Researcher: The target is a MarR family transcriptional regulator for hemolysin from Desulfobaculum, possibly just one domain of it: MGKGKVEPLEDAPLNLGYAVADVAKSWRSLLDEKMKPLGMSGARWIALICLHDFGPTSQKELAEAIGVEGPTLVRLLDRLEQDGWVKRKVCPTDRRVKMIEIQEKAYAFLDQFINIAQGIKDCITKDIPSKDLMTTLSVLITLRDRLHELNSTST

The starting design is a 90-residue minibinder: SEEAARRALARRMARRLREIIEELEEVLETADPEEMTEYDRARAEIHLRAARAILEAVEEGELDTYAFFRLHFFATRLLRRVRRRRRRNQ

Structure prediction before any mutation:
């Protein structure tokens, strides 16, 4: 009989945190790969999508949305503005705020992005029952709400 | 069932939207200019109108999850920013 044994460890299931992070990273990596032939990679396409979806946005909000620090965003915006993708304006109601807005040149790219993003979504959700997708969304919202509560009620 | 899953999603979205609406209403009513700039206030008003519209749509059976997650992302970051400034001013 085996004494002094190494118990077989139960396989730890891939926890929700690893699974969520892995899916998010894989989805973004695929989008990045699809954007490269269009001449758009990294934070540049994310910035354009954010501006398209949300309208004119401050530099601070855009930096938060993209997940980059202010100096990195300034360099990104310099390049995007130089190439005619965006325009910076002083906010009419607060002179300390610079507003970023998308320019007409970007619309052809955004049309291509939307089609590609939809295609990826259709491929990765193929044959998953609608019920399971809706339940997954409900669970993700619940997890996010609980994380929000923990961050807000740390006392 | 698919119908039950849809109702559960609708309830989750609606509950979260009501919370966001209450938080936005509170900061718009009570935050001072050091906590919320004129820009922050204008954005908060836009988020509040969007949240109310999405909630109304959810209550009518339209579950625009894309609009919901967009709103959630920006509104919660604005609220976090206001709260951080409020704590520094104490």
């Amino acid at each position: 009989m085996g004494k002094g044994k190494v118990e077989p460890l139960e396989d730890a299931p891939l926890n929700l945190g690893y699974a969520v992070a892995d899916v998010a990273k894989s989805w973004r990596s695929l989008l990045d790969e699809k954007m490269k032939p269009l001449g758009m990679s990294g934070a540049r396409w994310i910035a354009l999508i954010c501006l398209h979806d949300f309208g004119p946005t401050s530099q601070k909000e855009l930096a938060e949305a993209i997940g980059v620090e202010g100096p990195t965003l300034v360099r990104l915006l310099d390049r995007l503005e130089q190439d005619g993708w965006v325009k910076r304006k002083v906010c009419p109601t607060d002179r300390r705020v610079k507003m970023i807005e998308i320019q007409e040149k970007a619309y052809a790219f955004l049309d291509q992005f939307i089609n590609i993003a939809q295609g990826i979504k259709d491929c990765i959700t193929k044959d998953i029952p609608s019920k399971d997708l809706m339940t997954t969304l409900s669970v993700l919202i619940t997890l996010r709400d609980r994380l929000h509560e923990l961050n807000s009620t740390s006392t | 069932s698919e119908e039950a899953a849809r109702r559960a999603l609708a309830r989750r979205m609606a509950r979260r939207l009501r919370e966001i609406i209450e938080e936005l209403e509170e900061v718009l009513e009570t935050a001072d200019p050091e906590e919320m700039t004129e820009y922050d206030r204008a954005r908060a008003e836009i988020h509040l109108r969007a949240a109310r519209a999405i909630l109304e749509a959810v209550e009518e059976g339209e579950l625009d999850t894309y609009a919901f997650f967009r709103l959630h992302f920006f509104a919660t970051r604005l609220l976090r920013r206001v709260r951080r400034r409020r704590r520094r001013n104490q």

Where does it sit?

Modeller: Binder helix 1 lies along the target helix spanning K131 to D145. Helix 2 reaches the target's S58, E61 and M99, while helix 3 touches both that long helix and the region around D53, F54 and A65. Structures and outcomes here are all computed, with effects judged from predicted interfaces rather than measured.

Researcher: Call the best design so far the template. What does L9K do to it in round one?

Modeller: Computed binding goes down sharply. The binder's L9, on helix 1, packs against target M134, L137 and S138, and hydrogen-bonds to S138 through its backbone. The lysine variant has no reliable pose, probably because a charge is costly on this largely nonpolar patch.

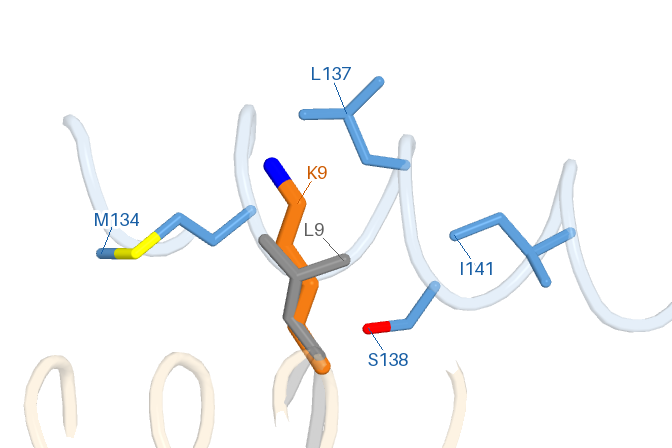
L9K overlaid on the earlier pose near M134, L137, S138 and I141, with the old side chain gray, the new one orange and target residues blue. Throughout, dashed lines are the polar contacts of just the one model drawn; a bond that most other predictions lack is treated as absent in the text.

Researcher: How about F68E, on helix 3?

Modeller: It is a far poorer predicted binder. The original ring rests on the target's I141, and with glutamate the model cannot place the binder confidently. A carboxylate is likely a bad substitute for that hydrophobic contact.

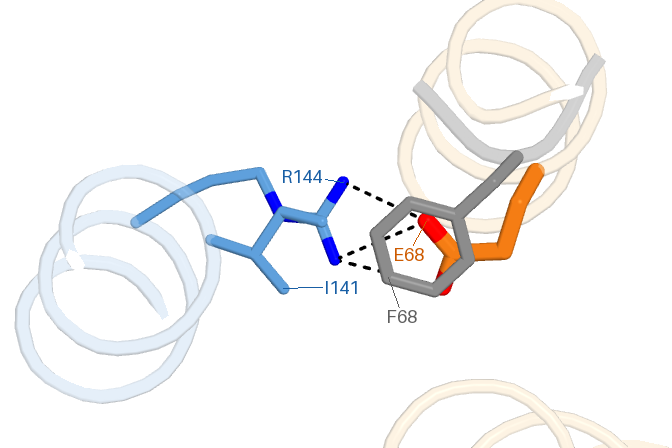
F68E with target I141 and R144.

Researcher: And F68M together with R77D?

Modeller: The pair underperforms badly in silico, with no dependable pose. Methionine keeps position 68 nonpolar but gives up the ring against target I141. Binder R77 only grazes target E64, though an aspartate there could repel it. Either mutation might be responsible.

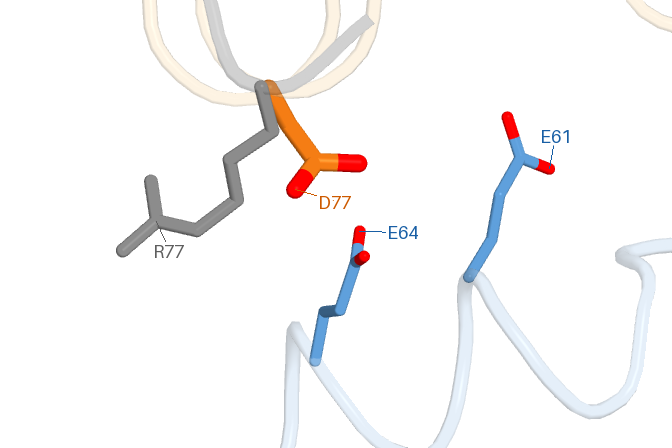
R77D overlaid on the earlier pose, with target E61 and E64.

Researcher: What happens with Y39K and T65L?

Modeller: Computed binding falls steeply, and the placement becomes uncertain. The binder's Y39, on helix 2, packs on target S58 and M99 and hydrogen-bonds to E61 and the S58 backbone. Its T65, on helix 3, just brushes target L137. Lysine may not replace the ring's packing, but the leucine could also be at fault.

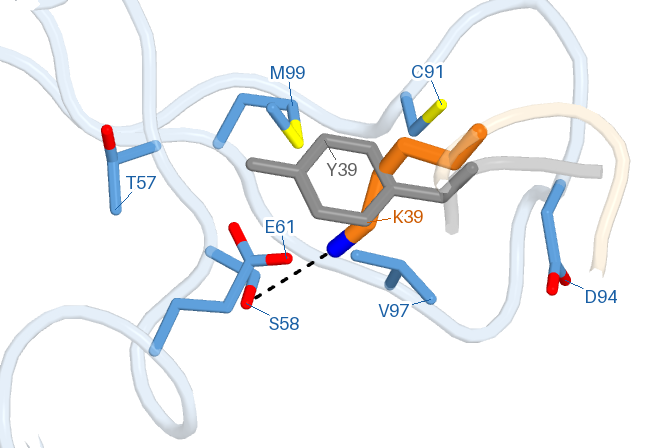
Y39K with target residues including S58, E61 and M99.

Researcher: Suppose we make F68Y and F69Y.

Modeller: That gives a much poorer predicted binder, without a trustworthy pose. Both phenylalanines touch target I141, and F69 also meets L137. Hydroxyls may be hard to accommodate against those nonpolar side chains, though one ring could matter more than the other.

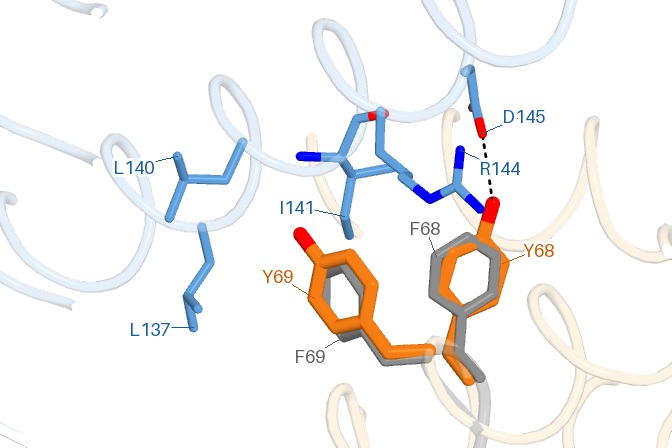
F68Y and F69Y with target residues including L137, I141 and R144.

Researcher: What about A8R, on helix 1?

Modeller: Computed binding is essentially unchanged, so the template stays. The alanine hardly reaches target S138, and arginine only skims T135 and S138. This looks like an edge position with room for a long side chain.

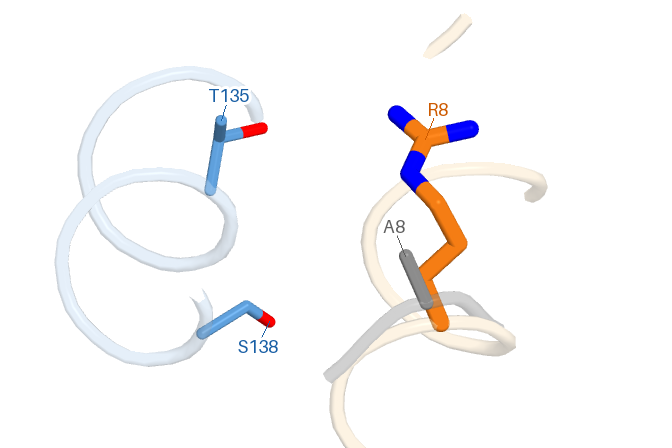
A8R with target T135 and S138.

Researcher: A turn earlier on that helix, A5Q?

Modeller: It underperforms heavily in silico. The binder's A5 packs against target K131, and glutamine leaves no convincing pose. The helices may approach too closely here for a longer side chain.

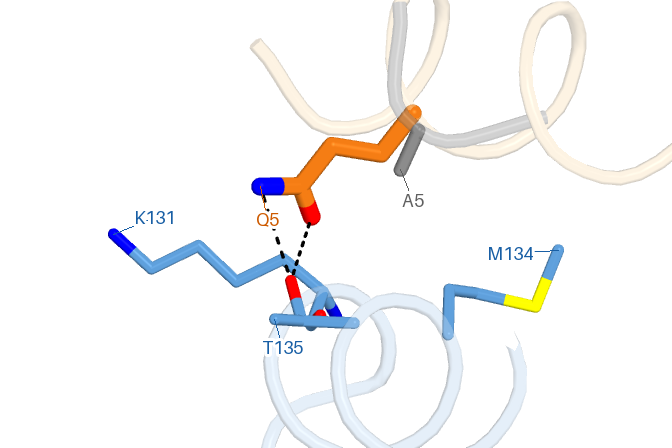
A5Q with target K131, M134 and T135.

Researcher: Back on helix 3, what does R70A do?

Modeller: Computed binding drops a long way. The binder's R70 lies against target D53 and F54, and the alanine variant cannot be positioned reliably. Arginine offers both a long packing surface and a positive charge near the aspartate, so removing it plausibly costs both.

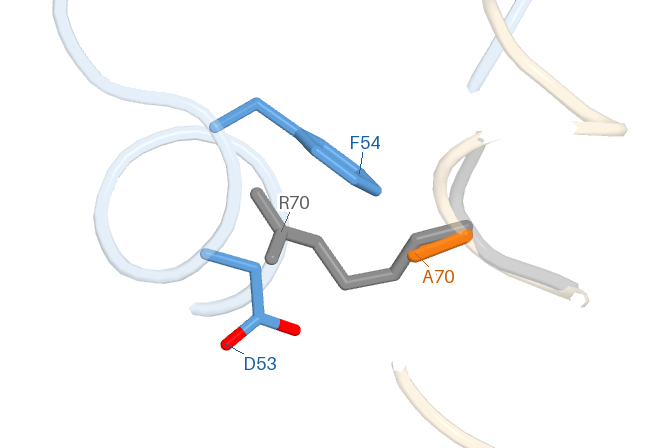
R70A overlaid on the earlier pose, with target D53 and F54.

Researcher: How does M13L fare, on helix 1?

Modeller: It is a poorer predicted binder. Leucine packs on target I141, which methionine scarcely touches. However, binder L9 loses its backbone hydrogen bond to S138, binder R12 stops packing on T142, and binder R77 comes close to the like-charged R144. The branched side chain may nudge the binder out of position.

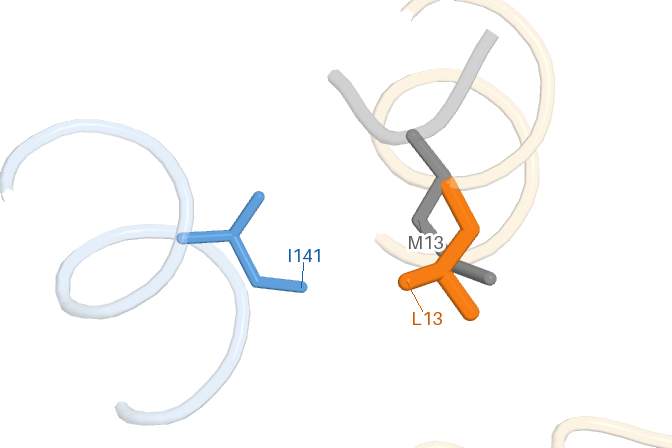
M13L with target I141.

Researcher: And A5S?

Modeller: Serine underperforms in silico. It keeps the packing on target K131 and adds a hydrogen bond to T135, while binder R43 gains contact with target F54. Those contacts don't explain the decline, which is milder than with glutamine.

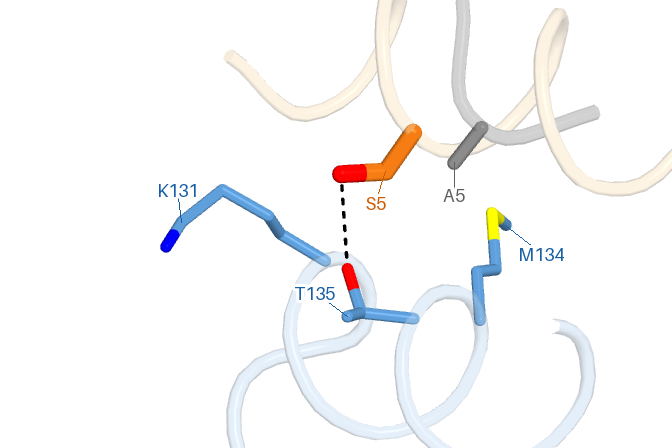
A5S with target K131, M134 and T135.

Researcher: What comes of Y39H with F74W?

Modeller: The pair outperforms the template in silico and replaces it. Histidine keeps the hydrogen bond to target E61 and the packing on M99, but lets go of S58. On helix 3, tryptophan retains the contacts with target F54 and A65 and extends to C50. Binder R84 gains a salt bridge to E64, although binder R70 leaves F54 and binder D40 nears the like-charged E61. The larger ring may fill its site better, but neither mutation is tested alone.

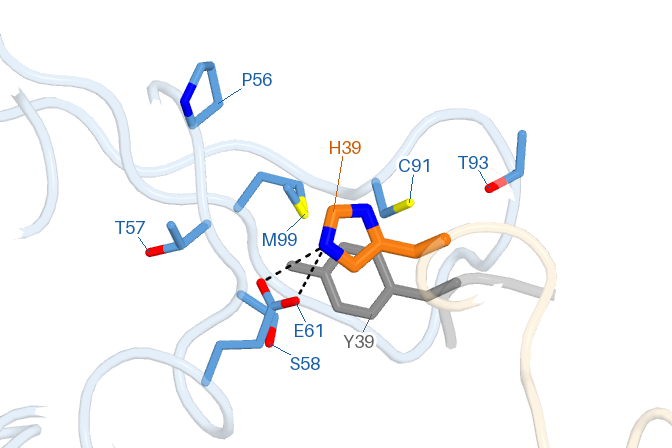
Y39H with target residues including S58, E61 and M99.

Researcher: From that template, what does H72T do?

Modeller: Computed binding goes up, and the mutation is carried forward. On helix 3, histidine packs against target R144, whereas threonine hydrogen-bonds to it. Binder F69 now packs on R144 too, although binder R16 ends up near that positive charge. The smaller side chain seems to give the target's arginine both room and a polar partner.

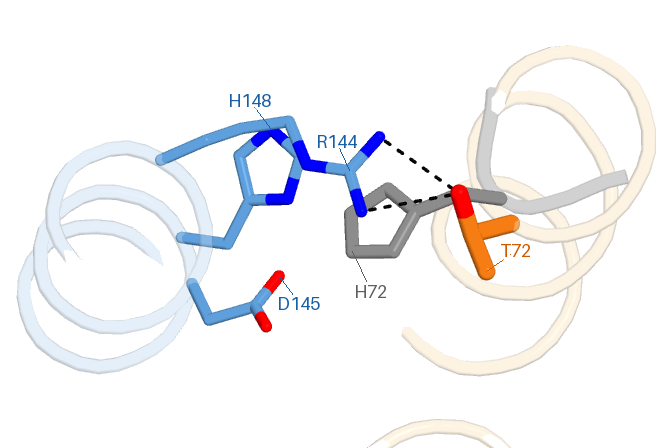
H72T with target R144, D145 and H148.

Researcher: Then F69L with R87H?

Modeller: This variant is a poorer predicted binder, so it is dropped. Binder F69 packs on target L137, I141 and R144, all of which leucine barely reaches, and binder L9 loses its hydrogen bond to S138. Position 87, late in helix 3, makes no steady contact with either side chain. Losing the ring is thus the likelier cause, though it isn't isolated.

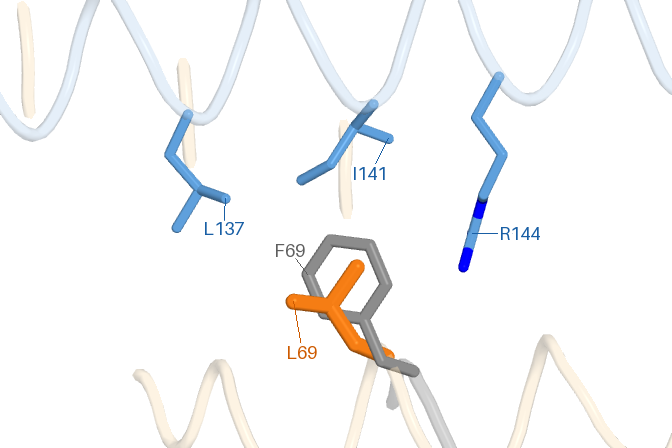
F69L with target L137, I141 and R144.

Researcher: What about E2V and A5L, at the start of helix 1?

Modeller: Together they send computed binding far down. Valine keeps the contact with target M134 and adds K131, and leucine still packs on K131. Further along, though, binder L9 loses its packing on M134 and its hydrogen bond to S138. Extra bulk at position 5 may push the helix away, which would fit the glutamine result, but valine could contribute.

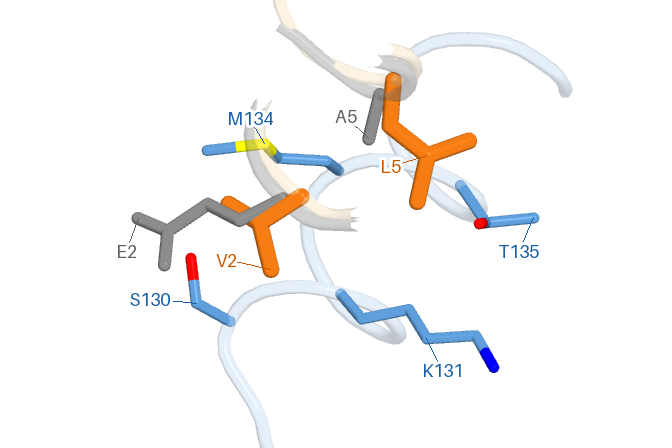
E2V and A5L with target S130, K131, M134 and T135.

Researcher: On the same helix, R12A and R16T?

Modeller: They make a better predicted binder, which becomes the template. Both arginines form salt bridges with target D145, and R12 also hydrogen-bonds to T142. Alanine keeps only the packing on I141, while threonine packs on D145 and hydrogen-bonds to it. The close approach of binder R16 to target R144 disappears, and binder A5 gains contact with M134. Less repulsion and a closer fit may outweigh the lost salt bridges, with the credit belonging to the pair.

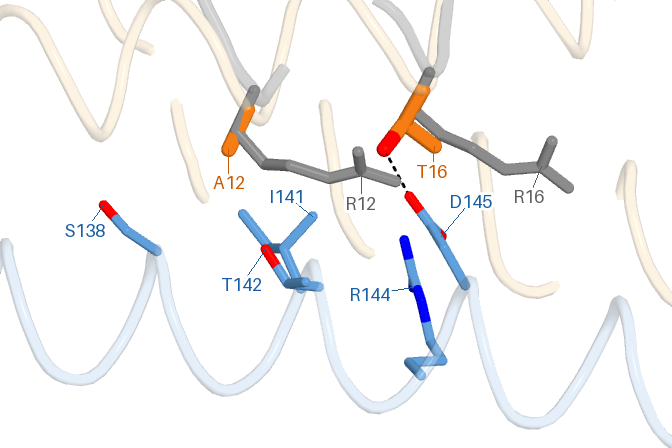
R12A and R16T with target residues including I141, T142, R144 and D145.

Researcher: What does Y66D do, on helix 3?

Modeller: It performs about the same in silico and isn't kept. The tyrosine hydrogen-bonds to target D53, while aspartate makes no lasting contact. That bond apparently contributes little, perhaps because water can substitute for it.

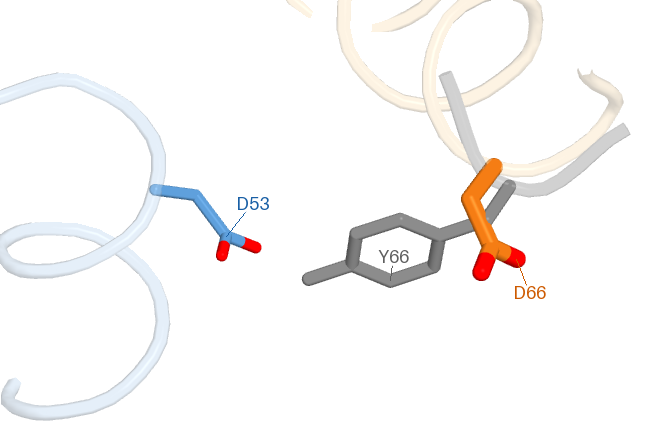
Y66D with target D53.

Researcher: And H39Y with H47F, both on helix 2?

Modeller: Computed binding holds roughly level, so the template stands. Tyrosine regains the contacts with target S58, adds C91, and keeps M99 and the hydrogen bond to E61. Phenylalanine packs on target F54 just as histidine does, while binder R43 loses a hydrogen bond to the P56 backbone. Either ring seems acceptable at each position, unless opposing effects cancel.

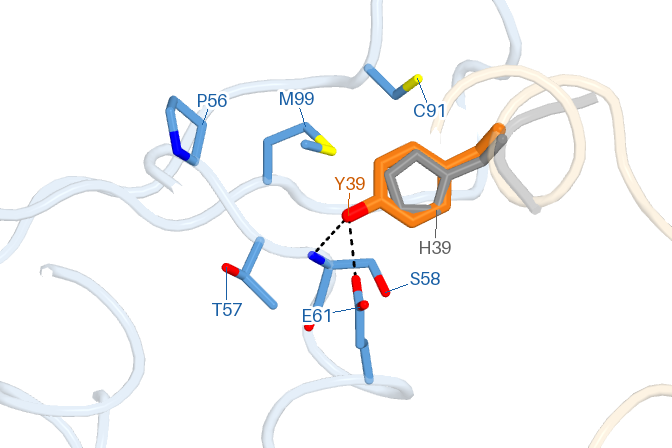
H39Y with target residues including S58, E61, C91 and M99.

Researcher: Which design is best overall?

Modeller: The one carrying R12A, R16T, Y39H, H72T and F74W. It is a far better predicted binder than the start, with a confidently modelled interface: SEEAARRALARAMARTLREIIEELEEVLETADPEEMTEHDRARAEIHLRAARAILEAVEEGELDTYAFFRLTFWATRLLRRVRRRRRRNQ

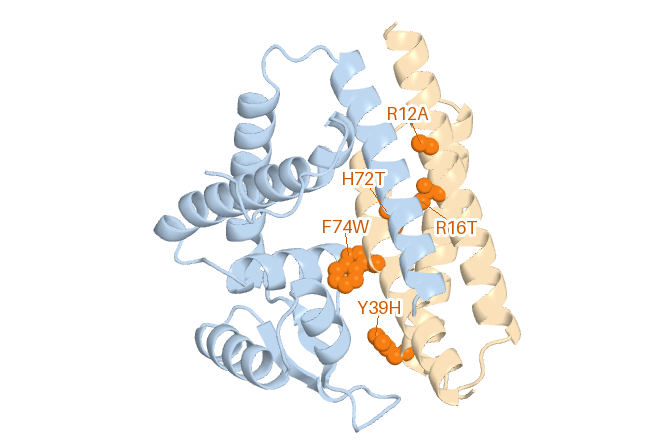
The final complex, with the target pale blue, the binder pale orange and side chains that differ from the start as orange spheres.

Researcher: So what does this target want from a binder?

Modeller: The predictions favor nonpolar packing on the target's M134, L137 and I141, supplied by leucine at binder position 9 and phenylalanines at 68 and 69. Binder position 5 does best as alanine, and 13 prefers methionine to leucine. Near target R144 and D145, they favor short side chains: threonine at binder 72, and alanine at 12 together with threonine at 16.

On the other side of the site, they favor arginine at binder 70 against target D53. Tryptophan at binder 74, against target C50, F54 and A65, does well alongside a hydrogen-bonding ring at 39 facing target E61 and M99. Binder positions 8 and 66 tolerate the substitutions tried.

They argue against putting charges or hydroxyls on the hydrophobic patch, adding bulk at binder position 5, or shrinking R70. An added hydrogen bond or salt bridge is no guarantee of better predicted binding.